Q: The target is a bacterial lipoprotein with this sequence: MPRKVFAYTRIYLLTLLTALVAGCGSEGKGGGKEVDLISEVATKKADLPTGTGPLWPLVAGKSWRTLTIRPNQKNTDSEIRVIGPFRVPDGRSGTLVRSYRGGKPFRVEVIQTDRTGGMRILGLGESEKKLLVFSPAIPYLVTPVKEGEYLQWDGTARIAGQEYVATAFHRVSTVDSVKTPFETIRAYRLDGIISLVNGTQKIDYPAVMWFVPGKGVAQRRLADRGTLALEVITKFTN

The starting design is a 75-residue minibinder: MDIFKELFELLKELIKLAKKGDTGSDDFFYKMMRFRRLLSEVRYEIRHKGSSKKSRKLYKIFKKEFRKFFRKFFR

The two are predicted to dock like this:
């Protein structure tokens, strides 16, 4: 009798609800109007993000300083830093991106970028030593950006000899406004989740990210121990 | 068999939403993610724990029906 299925279902629902609540900060008023959701935002040039260049310019040494906001906690300085070329244990390579909160690293990503600026996630973890490596690498950003495009992926994730059955699902939902401490910025919004299963263990990595052409990430919403953390850009710079 | 019952209900709702053109909503995205998550759990059981012939057959059916659904509404 798979009592584990019931436990997984409840945990999965809770995690997904947390991620979706984080990602739906402006649930559409009059949400039954299908025309409004699909065509009008994508066709209005004045409403699109401005600027040129890659959505996430992953050049070694480049960084994004952010403020992390969590319910009932003090705001924390945070940072996303491009470290440089990195090889995962199976010999494949990408660019290592490390994220910090309060000066302490908490997340790494190994990202492959194609020559059009499209991106795949090769690895994800707490550190280089605790890195999930995906086979094949997970596509999550395709260029040129098309609103409403879905990217599906099925594969495996491996860490320290353990293997997970993995699936991922990413969507470029819409152009959105990001409020920063100094301005409101138009950005492309990417919703996604990576889900892993291994026996009774079930792990979700939901994320919502907002990208400004040529500048990179303006905002991220990540799950943090059952709580949603919002990271908002405070300075676009090197 | 709660997983297959839930897969059926989710696919039904996904088709209903897609027929209405409501594929850009958070509700649609949530249901898509959940459907694929549950299907991945069944795939894990088949791959690593052994499964009944009925479960393997149902998995193949839901995989096929989802592929048909996706091709119909996202091509």
């Amino acid at each position: 009798m798979p009592r584990k299925v019931f436990a997984y279902t409840r945990i999965y629902l809770l995690t997904l609800l947390t991620a979706l609540v984080a990602g739906c900060g402006s649930e559409g008023k009059g949400g039954g109007k299908e025309v409004d959701l699909i065509s009008e935002v994508a066709t209005k040039k004045a409403d699109l993000p401005t600027g040129t260049g890659p959505l996430w310019p992953l050049v070694a040494g480049k960084s994004w300083r952010t403020l992390t906001i969590r319910p009932n906690q003090k705001n924390t300085d945070s940072e996303i830093r491009v470290i440089g070329p990195f090889r995962v244990p199976d010999g494949r390579s990408g660019t290592l991106v490390r994220s910090y909160r309060g000066g302490k690293p908490f997340r790494v990503e190994v990202i492959q970028t194609d020559r059009t600026g499209g991106m795949r996630i090769l690895g994800l973890g707490e550190s280089e030593k605790k890195l999930l490596v995906f086979s094949p690498a997970i596509p999550y950003l395709v260029t040129p950006v098309k609103e409403g495009e879905y990217l599906q992926w099925d594969g495996t994730a491996r860490i320290a000899g353990q293997e997970y059955v993995a699936t991922a699902f990413h969507r470029v939902s819409t152009v959105d406004s990001v409020k920063t401490p100094f301005e409101t910025i138009r950005a492309y919004r990417l919703d996604g989740i990576i889900s892993l299963v291994n026996g009774t263990q079930k792990i979700d990595y939901p994320a919502v990210m907002w990208f400004v052409p040529g500048k990179g990430v303006a905002q991220r919403r990540l799950a943090d121990r059952g709580t949603l953390a919002l990271e908002v850009i405070t300075k676009f710079t090197n | 068999m709660d997983i297959f019952k839930e897969l059926f209900e989710l696919l039904k709702e996904l088709i209903k939403l897609a027929k209405k053109g409501d594929t850009g909503s958070d509700d649609f995205f949530y249901k898509m993610m959940r459907f694929r998550r549950l299907l991945s759990e069944v795939r894990y059981e088949i791959r690593h724990k052994g499964s009944s012939k009925k479960s393997r057959k149902l998995y193949k059916i839901f995989k096929k029906e989802f592929r048909k659904f996706f091709r119909k509404f996202f091509r």

How does it sit on the target?

A: The binder has three helices, but the prediction cannot place it on the target with confidence. All structures and changes in binding discussed here are computed from modelled interfaces, not measured. Each trial is compared with the reference, meaning the best design so far.

Q: What does Leu38Gln do, in the binder's second helix?

A: It ranks about the same, so the starting design remains the reference. A hydrophobic side chain becomes a polar amide, but neither version has a reliable placement from which to read contacts.

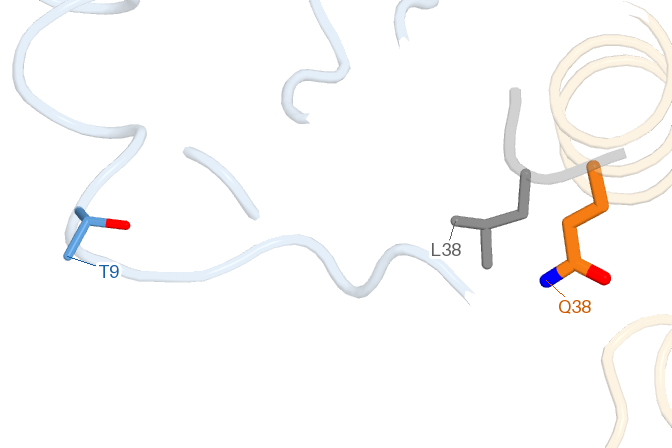
Binder mutation Leu38Gln near target Thr9, with the old side chain in gray, the new one in orange and the target in blue. Dashes in these pictures mark polar contacts in a single prediction; the text counts only contacts that most of the models share.

Q: How about Ile3Lys in the first helix, with Phe29Tyr and Arg37Ile in the second?

A: That combination ranks lower and is dropped. It adds a positive charge at position 3, adds a hydroxyl at 29 and removes a positive charge at 37. With the pose still uncertain, no single mutation can be blamed.

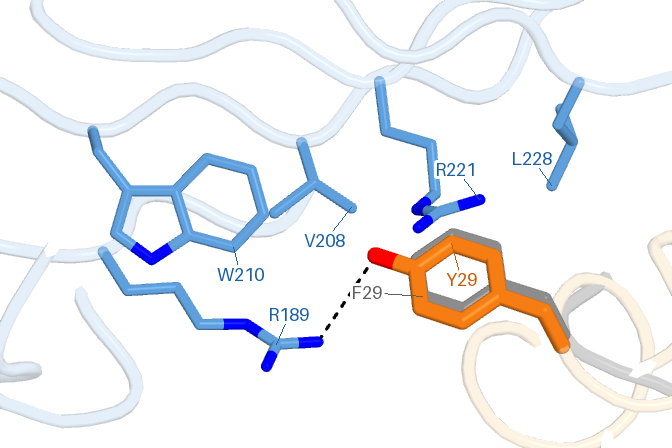
Phe29Tyr, with target Arg189, Val208, Trp210, Arg221 and Leu228.

Q: And Phe70Tyr, in the third helix?

A: The design ranks lower, so Phe70 stays. The ring gains only a hydroxyl, and there are no dependable contacts to explain the cost.

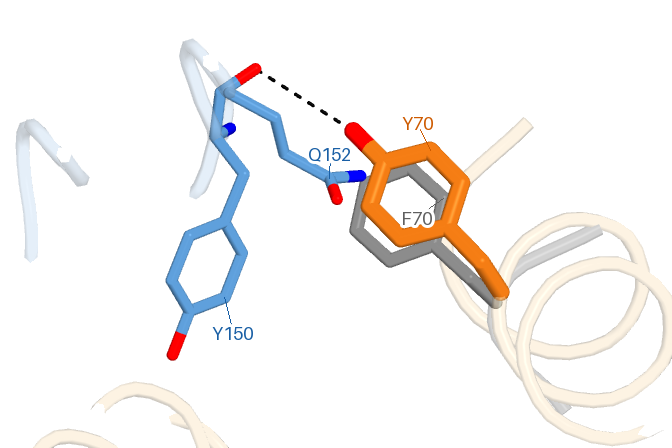
Phe70Tyr beside target Tyr150 and Gln152.

Q: What happens with Asp2Ser, in the first helix?

A: The ranking is essentially unchanged, and the mutation is not kept. Removing this negative charge leaves the binder's placement as unclear as before.

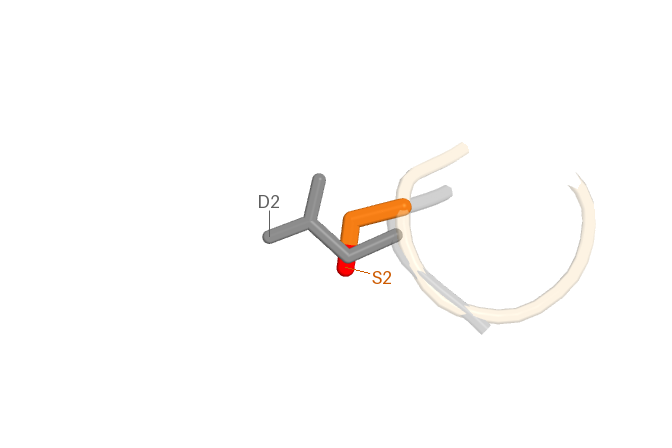
Asp2Ser, with no target residue close enough to be drawn.

Q: What about Ser25Asn, in the loop before the second helix?

A: It ranks about level with the reference, which stands. One small polar residue replaces another, and no clear pose emerges.

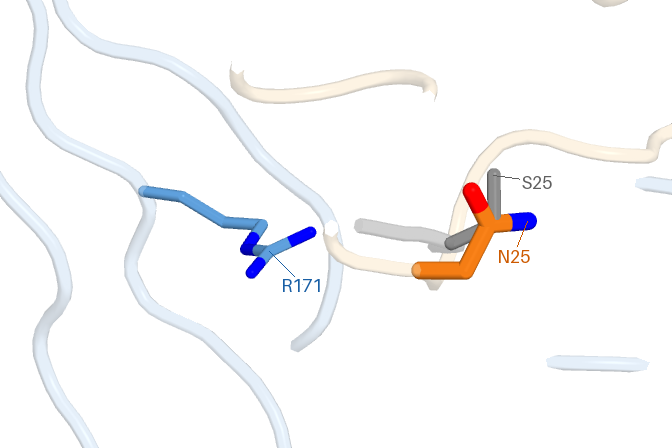
Ser25Asn near target Arg171.

Q: And Gly24Gln, in the same loop?

A: This ranks higher and becomes the reference. The binder now has a confident pose, in which Gln24 lies against target Gly148 and hydrogen-bonds to its backbone, while its own backbone bonds to target Arg171. Glycine has no side chain to offer, so the new amide plausibly helps fix the loop against the target's strands.

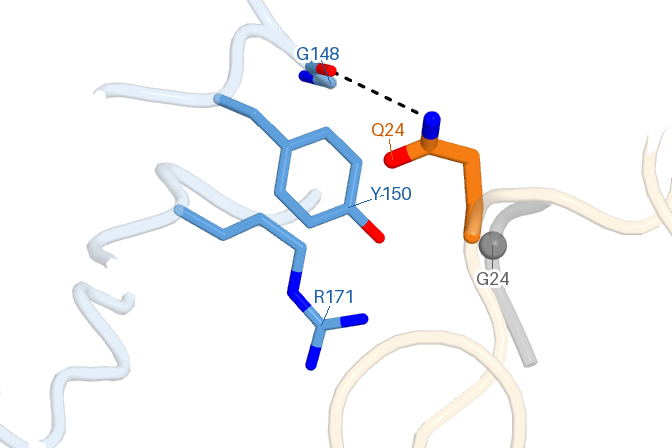
Gly24Gln with target Gly148, Tyr150 and Arg171.

Q: How does Ser40Ala fare, in the second helix?

A: It ranks higher and is carried forward. Ser40 only grazes target Asp154, Val165 and Thr167, whereas Ala40 rests against Thr167 in a shifted pose. Alanine favors a helix and has no hydroxyl needing a partner, either of which may account for the gain.

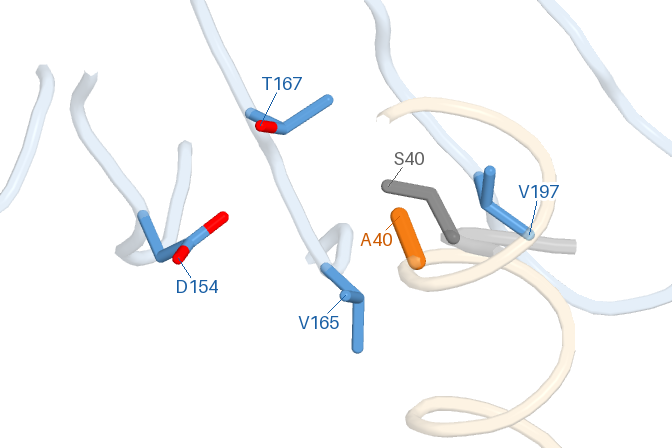
Ser40Ala among target Asp154, Val165, Thr167 and Val197.

Q: What comes of Met33Glu, Arg36Phe and Arg37Lys together, all in that helix?

A: They rank far lower and are discarded. In the reference, binder Met33 touches target Ile193, and Arg37 forms a salt bridge with target Asp204. Binder Arg36 hydrogen-bonds to target Gln152 and Thr167, lies against Phe169 and pairs with Asp154. The variant loses its reliable pose, but this trial cannot divide the damage among the three mutations.

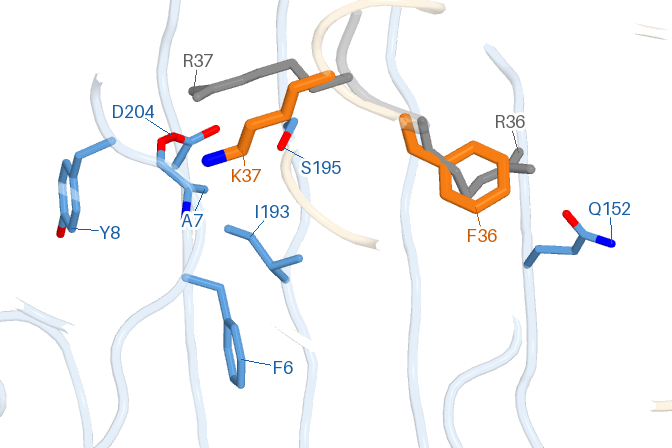
Arg36Phe and Arg37Lys, with target residues including Gln152, Ile193, Ser195 and Asp204.

Q: And Phe28Leu with Tyr44Glu, toward opposite ends of the helix?

A: The pair ranks far lower, so neither is kept. Binder Phe28 normally leans on target Tyr150. Binder Tyr44 covers target Val165 and Val197 through Gly199, hydrogen-bonding to Asn198 and the Gly199 backbone. Without these rings the placement becomes uncertain. A carboxylate probably suits the two valines poorly, though neither mutation is tested alone.

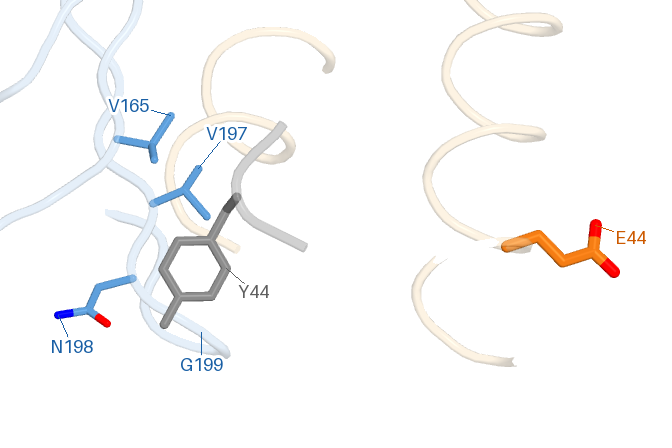
Tyr44Glu with target Val165, Val197, Asn198 and Gly199.

Q: What does Arg37Leu do by itself?

A: It sends the design far lower, and Arg37 stays. Leucine is shorter and uncharged, so it cannot reproduce the salt bridge to target Asp204, and the binder no longer docks convincingly. That suggests the bridge helps locate the helix.

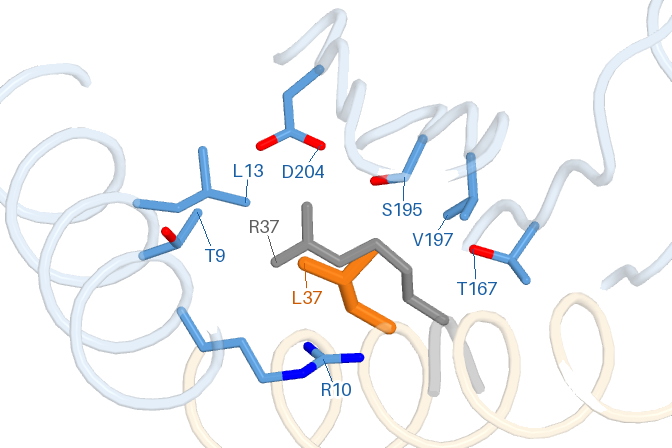
Arg37Leu, with target residues including Thr167, Ser195, Val197 and Asp204.

Q: And Met33Glu alone?

A: That ranks lower and is set aside. Glu33 keeps methionine's contact with target Ile193 and adds a hydrogen bond to Ser195 as the pose shifts. However, its negative charge sits close to target Asp204. Repulsion, along with the cost of putting a charge against a hydrophobic residue, likely outweighs the new bond.

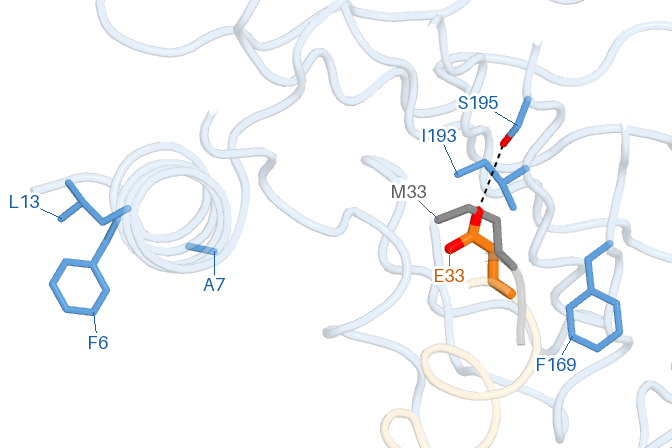
Met33Glu, with target residues including Phe169, Ile193 and Ser195.

Q: How about Asp26Ser and Phe29Tyr in the second helix, plus Phe74Leu in the third?

A: Together they rank higher, and all three enter the reference. Position 26 gives up a salt bridge with target Arg171, and the serine instead touches target Ser39 and Glu40. Like Phe29 before it, Tyr29 nestles among target Tyr150, Phe169, Arg171 and Ile193. It loses touch with Asp191 and Gly192, but reaches Ile38 and hydrogen-bonds to the Phe169 backbone. Leu74 preserves the contact with target Tyr150.

Elsewhere, binder Tyr30 gains packing and a hydrogen bond with target Ile38, while binder Ser25, Ala40 and Arg43 lose some contact. The new hydrogen bonds may help, but the credit belongs to the set, especially since Phe29Tyr also appears in an earlier, lower-ranking combination.

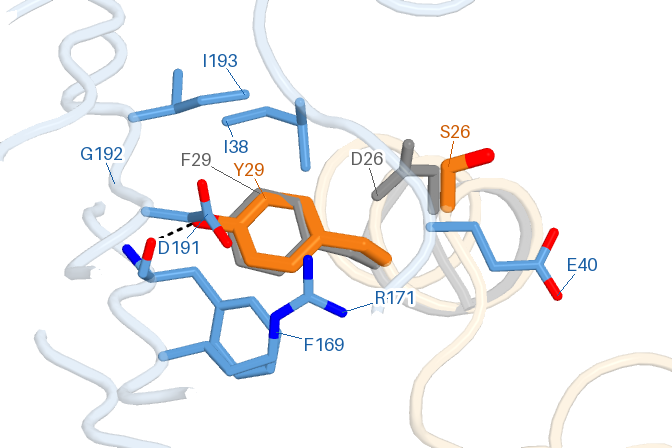
Phe29Tyr and Asp26Ser, with target residues including Ile38, Glu40, Phe169 and Arg171.

Q: What is the effect of Arg37Lys on its own?

A: The variant ranks far lower, leaving the reference as it is. Arg37 lies against target Ser195 while pairing with Asp204, and with lysine there is no trustworthy pose. Positive charge alone therefore seems insufficient. Arginine's longer reach and flat guanidinium group, which can engage both oxygens of a carboxylate, may be what this site needs.

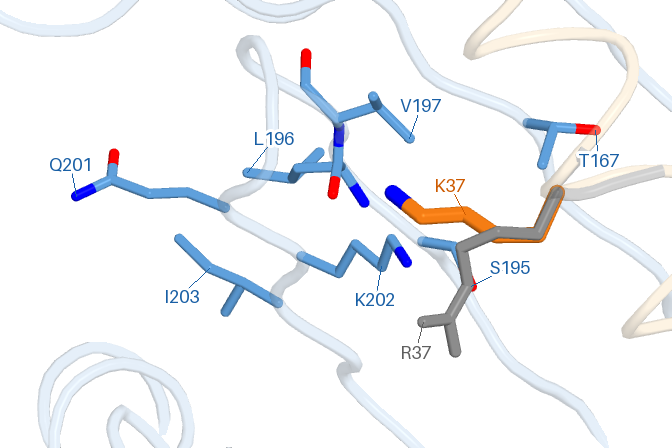
Arg37Lys, with target residues including Thr167, Ser195, Val197 and Lys202.

Q: What about Arg36Asn, Arg37Trp and Arg43Ile, along the second helix?

A: This set ranks far lower and is dropped. It removes the arginines that pair with target Asp154, at positions 36 and 43, and with Asp204, at 37. Binder Arg43 also touches target Val165 and hydrogen-bonds to the backbones of Gly155 and Ala166. The variant cannot be placed reliably. Losing Arg37 could be enough to explain that, so little follows about the other two.

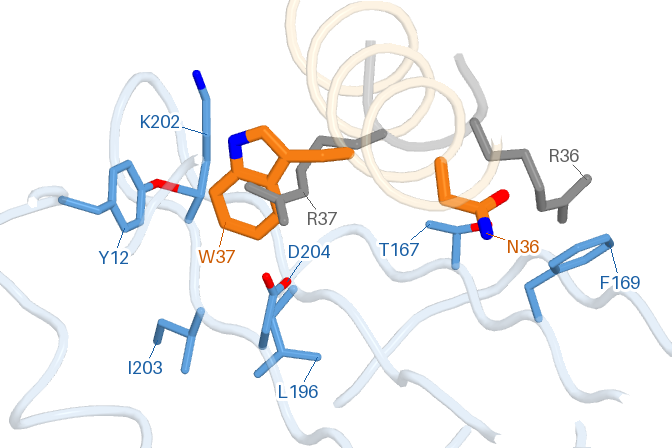
Arg37Trp and Arg36Asn, with target residues including Thr167, Phe169, Lys202 and Asp204.

Q: How does Met33Glu behave in the current reference?

A: Here it ranks far lower, and methionine is retained. Met33 now sits against both Phe169 and Ile193 of the target, and glutamate leaves the pose unresolved. Both single trials of this mutation point to a hydrophobic patch that accepts an acid poorly, although the size of the penalty depends on the surrounding design.

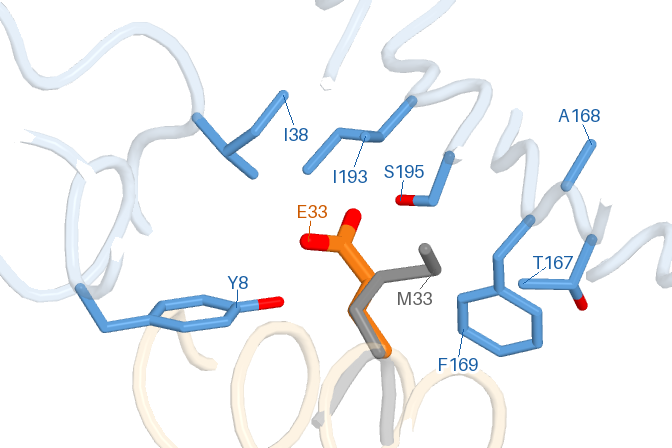
Met33Glu, with target residues including Ile38, Phe169, Ile193 and Ser195.

Q: And Arg36Gln in the second helix, with Phe70Asp in the third?

A: The pair ranks higher and is kept. Gln36 gives up arginine's salt bridge to target Asp154 and its hydrogen bonds to Thr167 and the Trp153 backbone. It still bonds to target Gln152, adds a bond to the Ala168 backbone, and fits against Ala168, Phe169 and Ile193. Binder Phe70 touches target Tyr150 and Gln152, whereas Asp70 makes no consistent contact.

The pose also shifts. Binder Gln24 now bonds to target Arg171 through its side chain instead of its backbone, and Tyr29 moves its hydrogen bond from the backbone of target Phe169 to that of Gly192. The smaller glutamine may let the helix settle better, but its effect cannot be separated from that of Asp70.

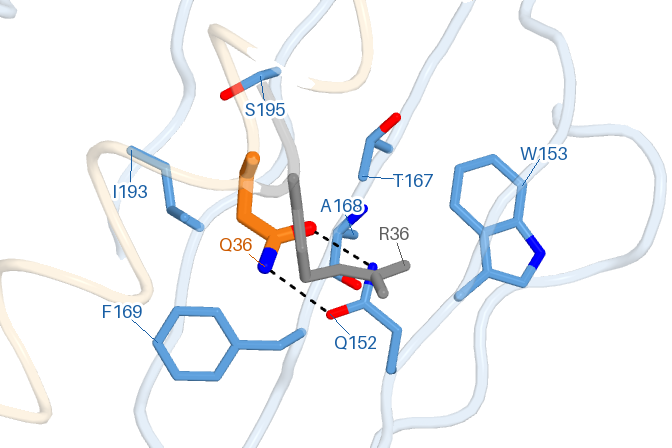
Arg36Gln, with target residues including Gln152, Ala168, Phe169 and Ile193.

Q: Which design is best overall?

A: The one from that trial, which ranks far higher than the start and has a confident predicted interface. It carries Gly24Gln, Asp26Ser, Phe29Tyr, Arg36Gln, Ser40Ala, Phe70Asp and Phe74Leu.

Its sequence is: MDIFKELFELLKELIKLAKKGDTQSSDFYYKMMRFQRLLAEVRYEIRHKGSSKKSRKLYKIFKKEFRKFDRKFLR

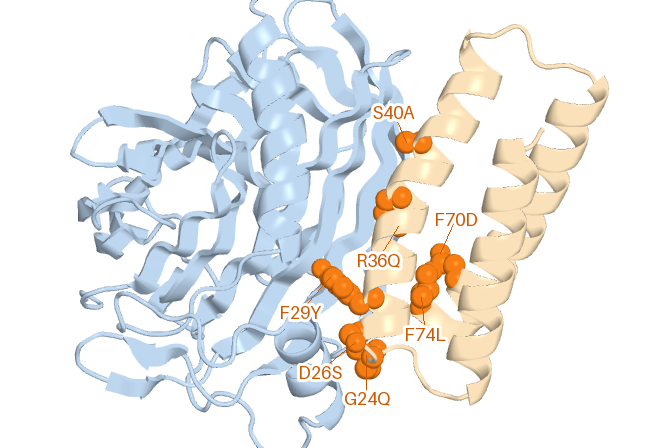
The whole final complex, with the target in pale blue, the binder in pale orange and side chains that differ from the start as orange spheres.

Q: So what does this target want from a binder?

A: The predictions favor the binder's second helix lying across the target's strands. The clearest evidence comes from single mutations, which support glutamine at 24 near target Gly148 and Arg171, hydrophobic methionine at 33 against Phe169 and Ile193, arginine at 37 paired with Asp204, and small, nonpolar alanine at 40, which ends up against Val197.

Less directly, the combined mutations favor aromatic rings at binder positions 28 and 29 around target Tyr150, tyrosine at 44 over Val165 and Val197, and glutamine at 36 beside Gln152. The final model also has binder Arg43 bonding to the target's backbone, and salt bridges from binder Glu41 to target Lys202 and from binder Arg47 to target Glu163, though no trial isolates these.

The predictions argue against an acid at 33, against replacing Arg37 even with lysine, and against removing the rings at 28 and 44 together.